Q: What is the starting design, and how does it sit on its target?

The target is the division/cell wall cluster transcriptional repressor MraZ from an unclassified Akkermansia, possibly just one domain of it: MLLLSGRRLELPTVKAYTREKFQQLIDKIEATPGYTEAQIDLFIGRLYANCVEAIINAQGKLLIPKQMCEHAQLSSSVRLAARRGYFELWEPSLYEEVSRRENANISDINQSYGIL

The starting design is a 93-residue minibinder: SLAKEAVDKVEKAVDENPDLSIEDLAKKVGKIVIEYRKKIGIPGMTIEDLANPDGPQYMLFEFLEDLAEIMRNDPERRQEAKEFLESLLKSAQ

Modelled complex:
């Protein structure tokens, strides 16, 4: 599982990809119009340099790099959000806050349809 | 592969236990992960230690709980959850 630091609705999180889904992200970036091959190669090189593999050690601890834990405020607990093509690792209070912000964004649309 | 077999057992446990609480389902999933780790030469994890809220393994347990809940409740995301679990299990040291 490959990790990148990220944000959602201005809240810090860690994005988690399988190797297959990470390659699909790379392919999408390579196909982005409006950039030179050199610009795309530089950006992809920086993605690989900032990407870290999550591991479970011999003691059964899920290891996430310290700087990613500091960025996303992760310590002893985590909540998982499913996204299109990746997962997000959340500190539990930030998970509740991002969910609340997401629900606020949906409520305007739902007032029109009344389904959710 | 042993990781894929473990993931298939997790999916079977999810499907066979639709009325089990998420916590009890997560414990069944945790036992499957422990058996996988034994097969790859990393013994010593117990379900009591894994599911201990004050223990160093609890983040892994919560991760497994959330994946199991996605597999049970979100059929559009089930295949992705299986692939993430397989990827995580293959990362074991």
């Amino acid at each position: 599982m490959l990790l990148l630091s990220g944000r959602r609705l201005e809240l810090p999180t860690v994005k988690a990809y399988t190797r297959e889904k990470f390659q699909q992200l790379i392919d999408k970036i390579e196909a982005t119009p409006g950039y030179t091959e050199a610009q795309i190669d530089l950006f992809i090189g920086r993605l690989y340099a900032n990407c870290v593999e999550a591991i479970i050690n011999a003691q059964g601890k899920l290891l996430i790099p310290k700087q990613m834990c500091e960025h996303a405020q992760l310590s002893s607990s985590v909540r998982l959000a499913a996204r299109r093509g990746y997962f997000e690792l959340w500190e539990p209070s930030l998970y509740e806050e991002v969910s609340r912000r997401e629900n606020a964004n949906i409520s305007d649309i739902n007032q029109s349809y009344g389904i959710l | 592969s042993l990781a894929k077999e473990a993931v298939d057992k997790v999916e079977k446990a999810v499907d066979e236990n639709p009325d089990l609480s998420i916590e009890d389902l997560a414990k069944k999933v945790g036992k499957i992960v422990i058996e996988y780790r034994k097969k790859i030469g990393i013994p010593g994890m117990t379900i009591e230690d894994l599911a201990n809220p004050d223990g160093p393994q609890y983040m892994l347990f919560e991760f497994l709980e959330d994946l199991a809940e996605i597999m049970r409740n979100d059929p559009e995301r089930r295949q992705e959850a299986k692939e993430f679990l397989e990827s995580l299990l293959k990362s074991a040291q």

A: It binds mainly through its fourth and fifth helices, which lie across the target's loops around Ile56 and Leu62 and its strand residues Leu80 and Phe87. All structures and outcomes here are computed, with no measured affinity behind them. Each variant is compared with the parent, the best design up to that point.

Q: What happens with proline in place of the binder's Met45 and methionine in place of Phe63?

A: The modelled interface deteriorates. Met45 rests against the target's Gly60, whereas proline only grazes its Tyr35. Position 63 leaves the target's Leu62 and Leu89 for Phe43 and Arg46, and the binder's Glu80 loses a hydrogen bond to target Gly85. Neither mutation can be blamed individually.

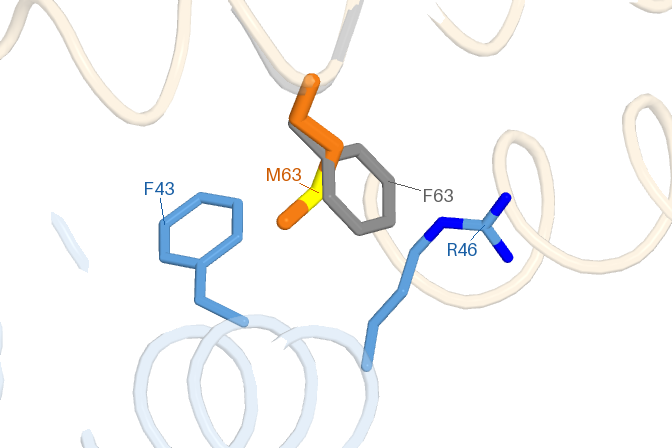
Methionine in place of Phe63 near target Phe43 and Arg46, with the old binder laid onto the new pose, the old side chain gray, the new one orange and target residues blue. Only one of the repeated predictions is pictured each time, with dashes for its possible hydrogen bonds; the discussion ignores those that don't recur across predictions.

Q: And threonine in place of the binder's Gln93?

A: This variant is expected to be a weaker binder, and its placement is uncertain. Gln93, at the end of the chain, has no steady target contact in the parent, so the contacts do not explain the loss.

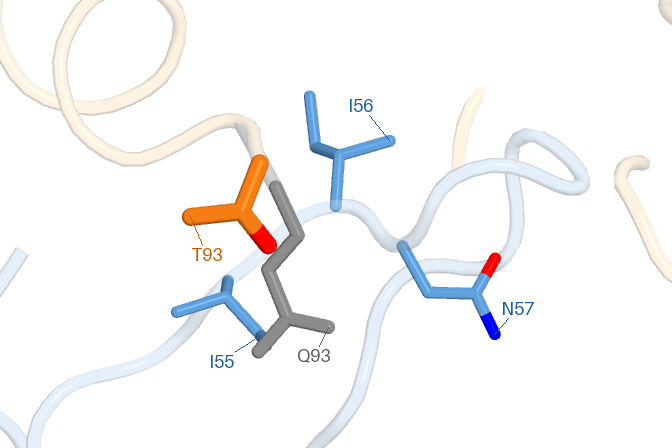
Threonine in place of Gln93, with target Ile55, Ile56 and Asn57.

Q: What about histidine in place of the binder's Phe84?

A: The modelled interface deteriorates sharply. Phe84 nestles against the target's Met1, Ala16 and Phe87, while the histidine variant finds no reliable position. A smaller, more polar ring is probably a poor match for this nonpolar patch.

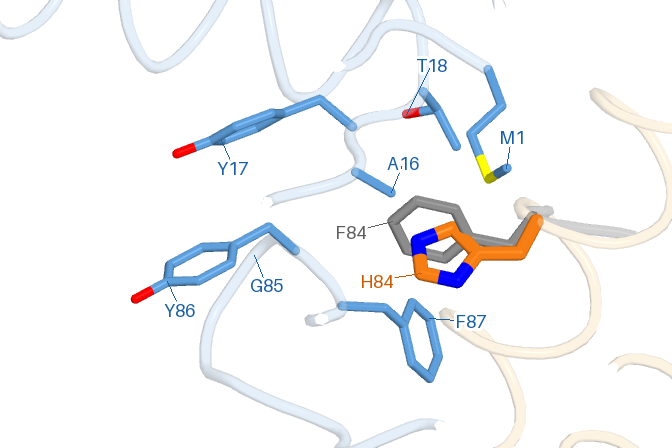
Histidine in place of Phe84, overlaid on the parent's pose, with target Met1, Ala16 and Phe87.

Q: How does aspartate in place of the binder's Tyr58 fare?

A: A much weaker binder is expected, with no dependable pose. Tyr58 makes no lasting contact with the target, so any explanation is indirect: aspartate is a poor helix former and might unsettle the fourth helix.

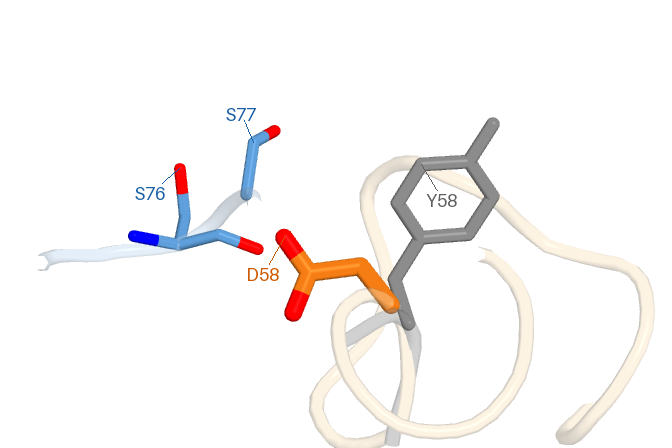
Aspartate in place of Tyr58, overlaid on the parent's pose, with target Ser76 and Ser77.

Q: Suppose the binder has lysine in place of Gln57 and tryptophan in place of Phe84?

A: The modelled interface deteriorates severely, and the pose becomes unclear. In the parent, Gln57 hydrogen-bonds to the backbone of target Gln59, and Phe84 occupies its nonpolar patch. Tryptophan may be too bulky there, but the lysine could also be responsible.

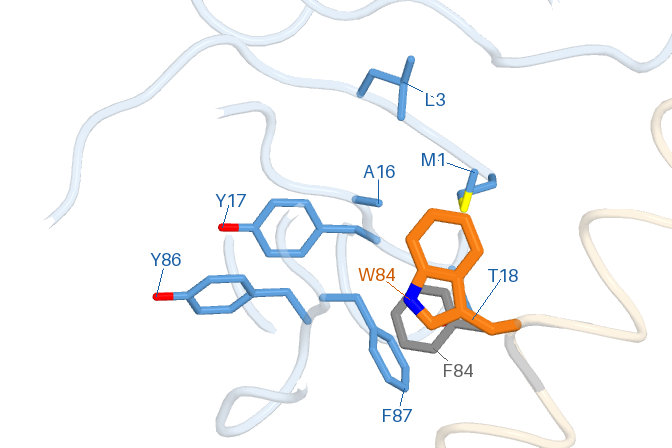
Tryptophan in place of Phe84, overlaid on the parent's pose, with target Met1, Ala16 and Phe87.

Q: What does tryptophan in place of the binder's Phe63 do?

A: It is expected to make a weaker binder. Phe63 lies against the target's Leu62 and Leu89, and the variant cannot be placed with confidence. The larger ring plausibly crowds those leucines.

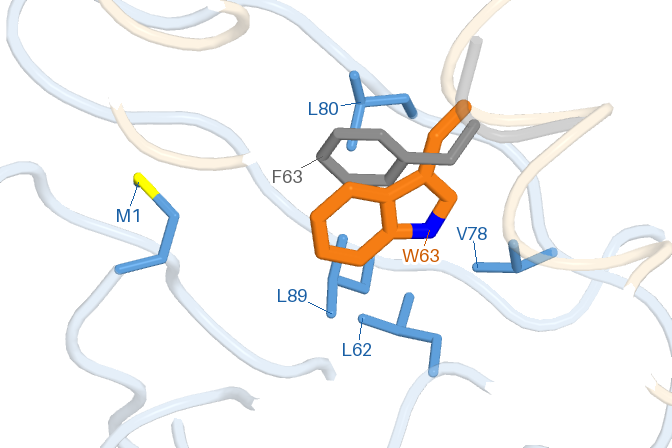
Tryptophan in place of Phe63, with target Leu62, Leu80 and Leu89.

Q: And tyrosine in place of the binder's Asp66?

A: The modelled interface deteriorates. Asp66 forms a salt bridge with the target's Arg79 and a hydrogen bond to its Leu80 backbone, and the variant has no settled pose. Tyrosine cannot supply that charge pairing, which may matter in this particular parent.

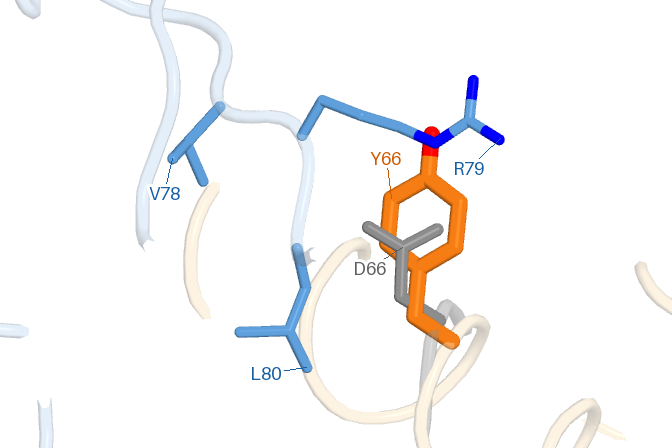
Tyrosine in place of Asp66, with target Val78, Arg79 and Leu80.

Q: What follows from glutamine in place of the binder's Glu62, together with lysine in place of Arg77?

A: The modelled interface improves greatly, and this variant becomes the parent. Gln62 gives up glutamate's hydrogen bond to target Ser77 but still touches it and still bonds to the Val78 backbone. Arg77 sits close to the target's like-charged Arg84; Lys77 avoids that, stays against Ala82 and bonds to the Arg83 backbone. The binder's Leu88 also reaches target Met1, and its Ser91 gains a backbone hydrogen bond with target Ile56. Reduced repulsion may help, though the credit belongs to the pair.

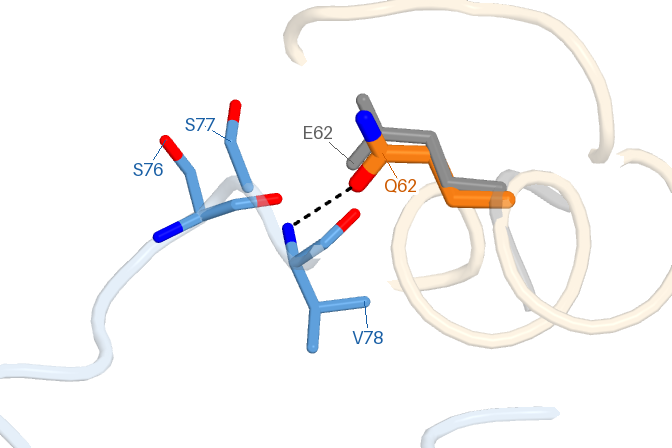
Glutamine in place of Glu62, with target Ser76, Ser77 and Val78.

Q: From there, what about aspartate in place of the binder's Gln62 and methionine in place of Phe84?

A: The expectation is a far weaker binder, with no trustworthy pose. Shorter aspartate may not reach the target's Val78 backbone, and methionine lacks the flat ring that meets its Met1, Ala16, Leu80 and Phe87. Either could cause the loss.

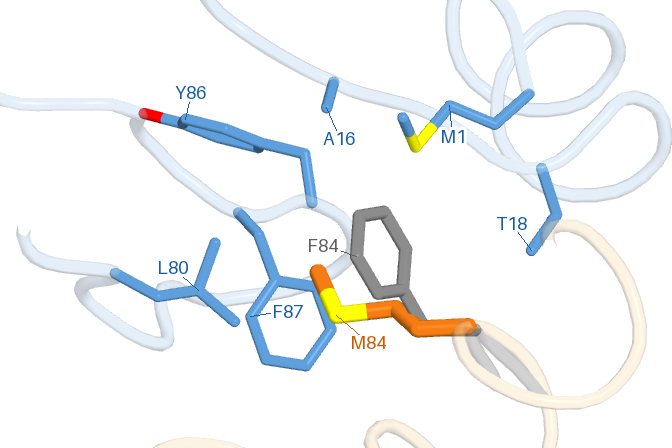
Methionine in place of Phe84, overlaid on the parent's pose, with target Met1, Ala16, Leu80 and Phe87.

Q: What comes of glycine in place of the binder's Gln57?

A: A stronger binder is expected, and the mutation is carried forward. The hydrogen bond to target Gln59 disappears, and glycine only brushes Gln59, Gly60 and Lys61. However, the binder's Pro56 now meets target Gln59 and its Ser91 leans on target Ile56, although Phe63 loses touch with target Met1. Removing the side chain perhaps lets the binder settle more comfortably against this loop.

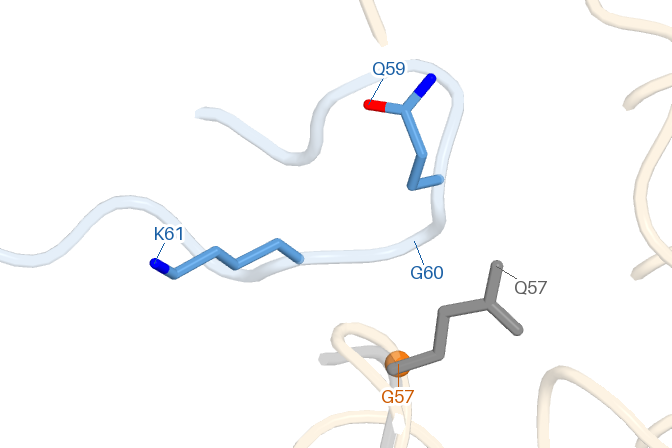
Glycine in place of Gln57, with target Gln59, Gly60 and Lys61.

Q: And glutamate in place of the binder's Leu60?

A: The modelled interface deteriorates badly. Leu60 covers the target's Ile56 and Gly60, and with glutamate the binder has no clear placement. Burying a charge against that uncharged surface is likely to be costly.

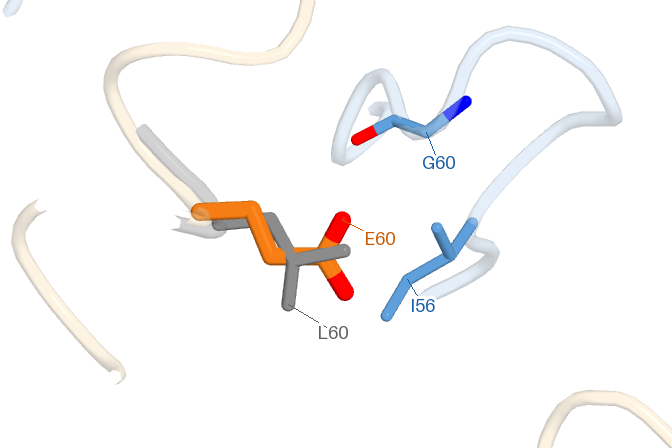
Glutamate in place of Leu60, overlaid on the parent's pose, with target Ile56 and Gly60.

Q: How about tyrosine in place of the binder's Phe63?

A: This is expected to be a much weaker binder. Tyrosine keeps the target's Leu62 and Leu89 and trades Val78 for Met1 and Leu80, while the binder's Ser91 stops leaning on target Ile56. The added hydroxyl probably fits poorly among these hydrophobic side chains, however many it touches.

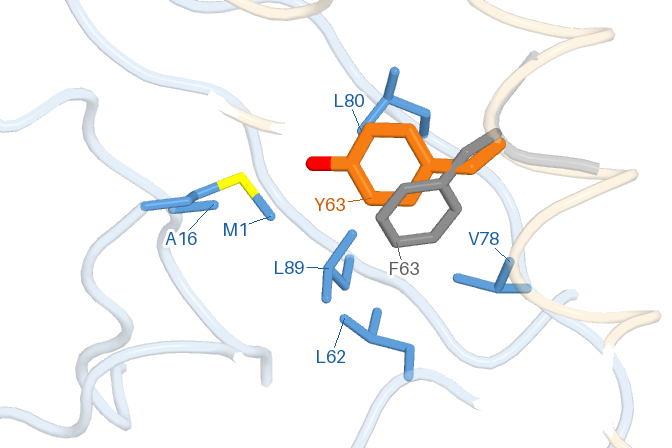
Tyrosine in place of Phe63, with target Met1, Leu62, Val78, Leu80 and Leu89.

Q: What about methionine in place of the binder's Phe63, this time alone?

A: The modelled interface improves, giving a new parent. Phenylalanine touches the target's Leu62, Val78 and Leu89, but methionine keeps only Leu62, so added contact is not the explanation. A slimmer, flexible side chain may fit with less strain, consistent with the results for tryptophan and tyrosine. The earlier loss with Met63 could reflect the accompanying proline or the different parent.

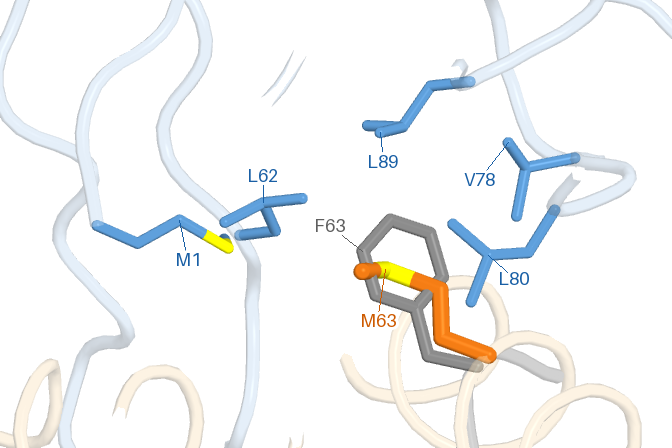
Methionine in place of Phe63, with target Leu62, Val78 and Leu89.

Q: What if the binder has tyrosine in place of Gln62 and tryptophan in place of Gln93?

A: The modelled interface deteriorates drastically, leaving the pose unresolved. In the parent, Gln62 bonds to the target's Val78 backbone, and Gln93 now rests on its Ile55 and shares a backbone hydrogen bond with its Ile56. A bulky ring might disrupt either spot, and this variant cannot separate them.

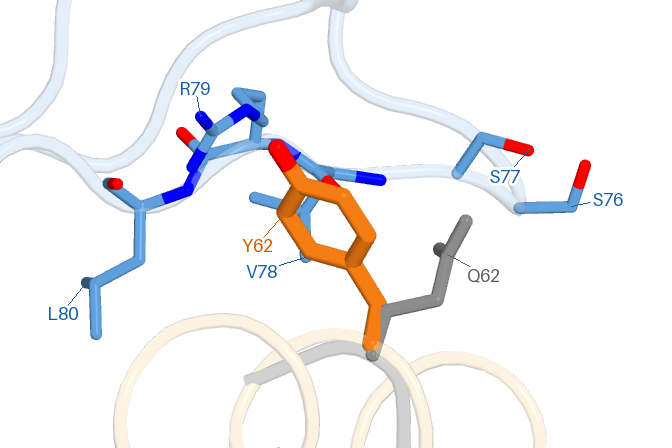
Tyrosine in place of Gln62, overlaid on the parent's pose, with target Ser76, Ser77 and Val78.

Q: And glutamate in place of the binder's Ala81?

A: A far weaker binder is expected. Ala81 only skims the target's Phe87, whereas glutamate forms a salt bridge with its Arg46 in a different pose. The longer, charged side chain seems not to fit the original arrangement, and the new bridge does not compensate.

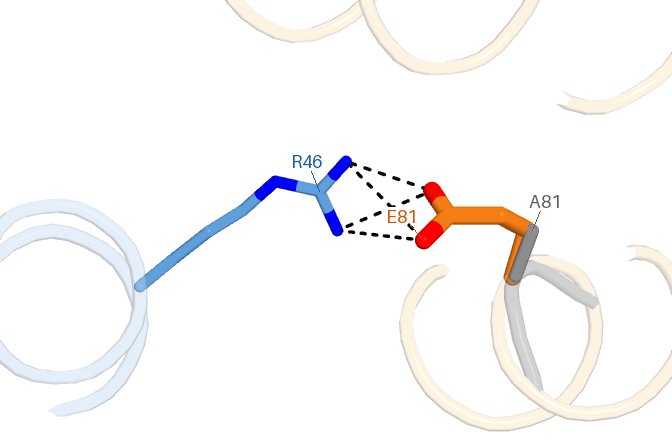
Glutamate in place of Ala81, with the old binder laid onto the new pose and target Arg46 drawn.

Q: What happens with glycine in place of the binder's Glu80?

A: The modelled interface is essentially unchanged in quality, so the parent stays. A salt bridge with target Lys21 and a hydrogen bond to its Gly85 backbone go, and contact with its Phe87 becomes faint. The binder's Met59 picks up target Ser76. Glu80's interactions apparently add little overall.

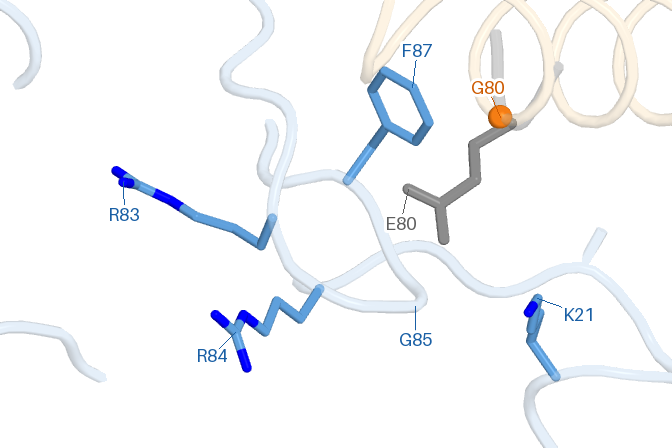
Glycine in place of Glu80, with target Lys21, Gly85 and Phe87.

Q: How does tyrosine in place of the binder's Asp66 fare in this parent?

A: Predicted binding is about level, and the mutation is not kept. Tyrosine still lies against the target's Arg79 and Leu80, without the salt bridge or backbone hydrogen bond, and the binder's Glu80 slips off target Phe87. Since the same mutation hurts the starting design, the intervening changes may leave the interface less reliant on Asp66.

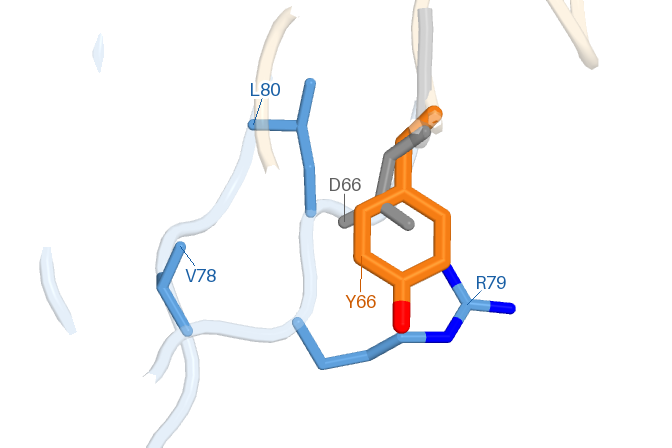
Tyrosine in place of Asp66, with target Val78, Arg79 and Leu80.

Q: What about glutamate in place of both the binder's Met59 and its Asp66?

A: The modelled interface deteriorates. Position 59 loses the target's Leu62, keeps Val78, and gains Ser76, Ser77 and a salt bridge with Lys61. Glu66 retains the bridge to target Arg79 but not the bond to the Leu80 backbone. The binder's Gln62 gains a hydrogen bond to target Ser77, while its Leu60 and Glu80 lose target Gly60 and Phe87, respectively. Lost nonpolar contact may outweigh the polar gains, though neither mutation is isolated.

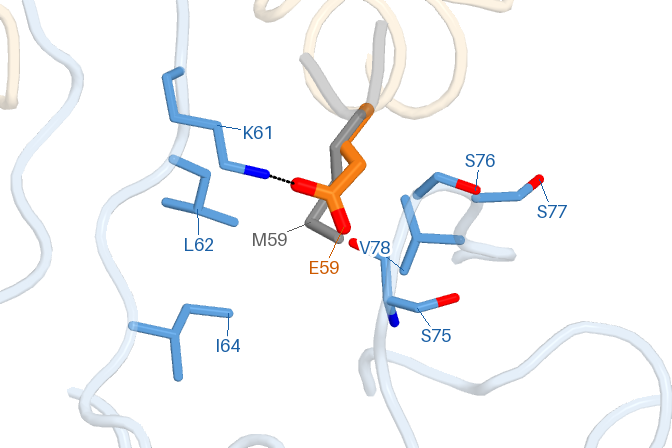
Glutamate in place of Met59, with target Lys61, Leu62, Ser76, Ser77 and Val78.

Q: And tyrosine in place of the binder's Ala81?

A: The variant is expected to be a much weaker binder, and it cannot be positioned reliably. As with glutamate, the likely problem is that there is little room where alanine skims the target's Phe87.

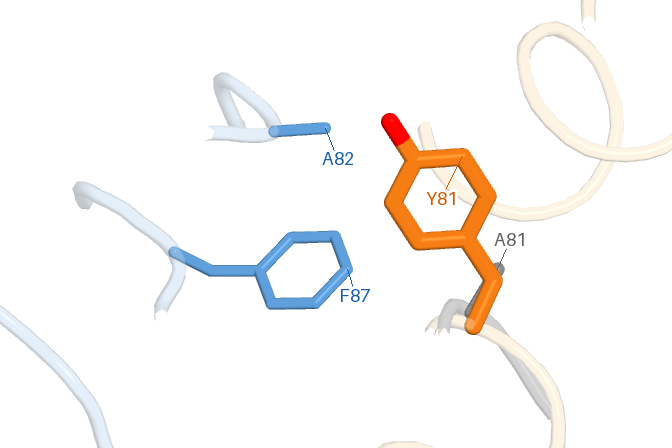
Tyrosine in place of Ala81, overlaid on the parent's pose, with target Ala82 and Phe87.

Q: Which design comes out best overall?

A: The one with glycine in place of Gln57, glutamine in place of Glu62, methionine in place of Phe63 and lysine in place of Arg77. It is expected to be a far stronger binder than the starting design, and its interface is modelled with confidence.

Its sequence is: SLAKEAVDKVEKAVDENPDLSIEDLAKKVGKIVIEYRKKIGIPGMTIEDLANPDGPGYMLFQMLEDLAEIMRNDPEKRQEAKEFLESLLKSAQ

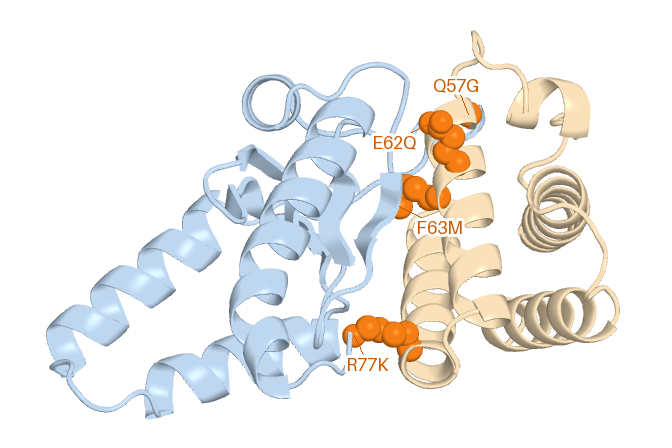
The whole final complex, with the target pale blue, the binder pale orange and the side chains that differ from the start as orange spheres.

Q: So what does this target want from a binder?

A: The predictions favor a hydrophobic centre with well-fitted side chains. On the binder, that means phenylalanine at 84 against the target's Met1, Ala16, Leu80 and Phe87, leucine at 60 against its Ile56, and slim methionine at 63 against its Leu62. The binder's Met59, Leu67 and Leu88 extend that surface. They also favor glycine at binder position 57, beside the target's Gln59 loop, and small alanine at 81.

Among polar residues, the binder's Gln62 and Lys77 are favored as a pair, the first bonding to the target's Val78 backbone and the second avoiding close approach to its Arg84. The salt bridges from the binder's Asp66 and Glu80 each appear dispensable in the best design.

The predictions argue against a charge at binder position 60, histidine at 84, tyrosine or tryptophan at 63, and large side chains at 81. They also caution against aspartate at 58 and threonine at 93, where the contacts offer no clear reason for the losses.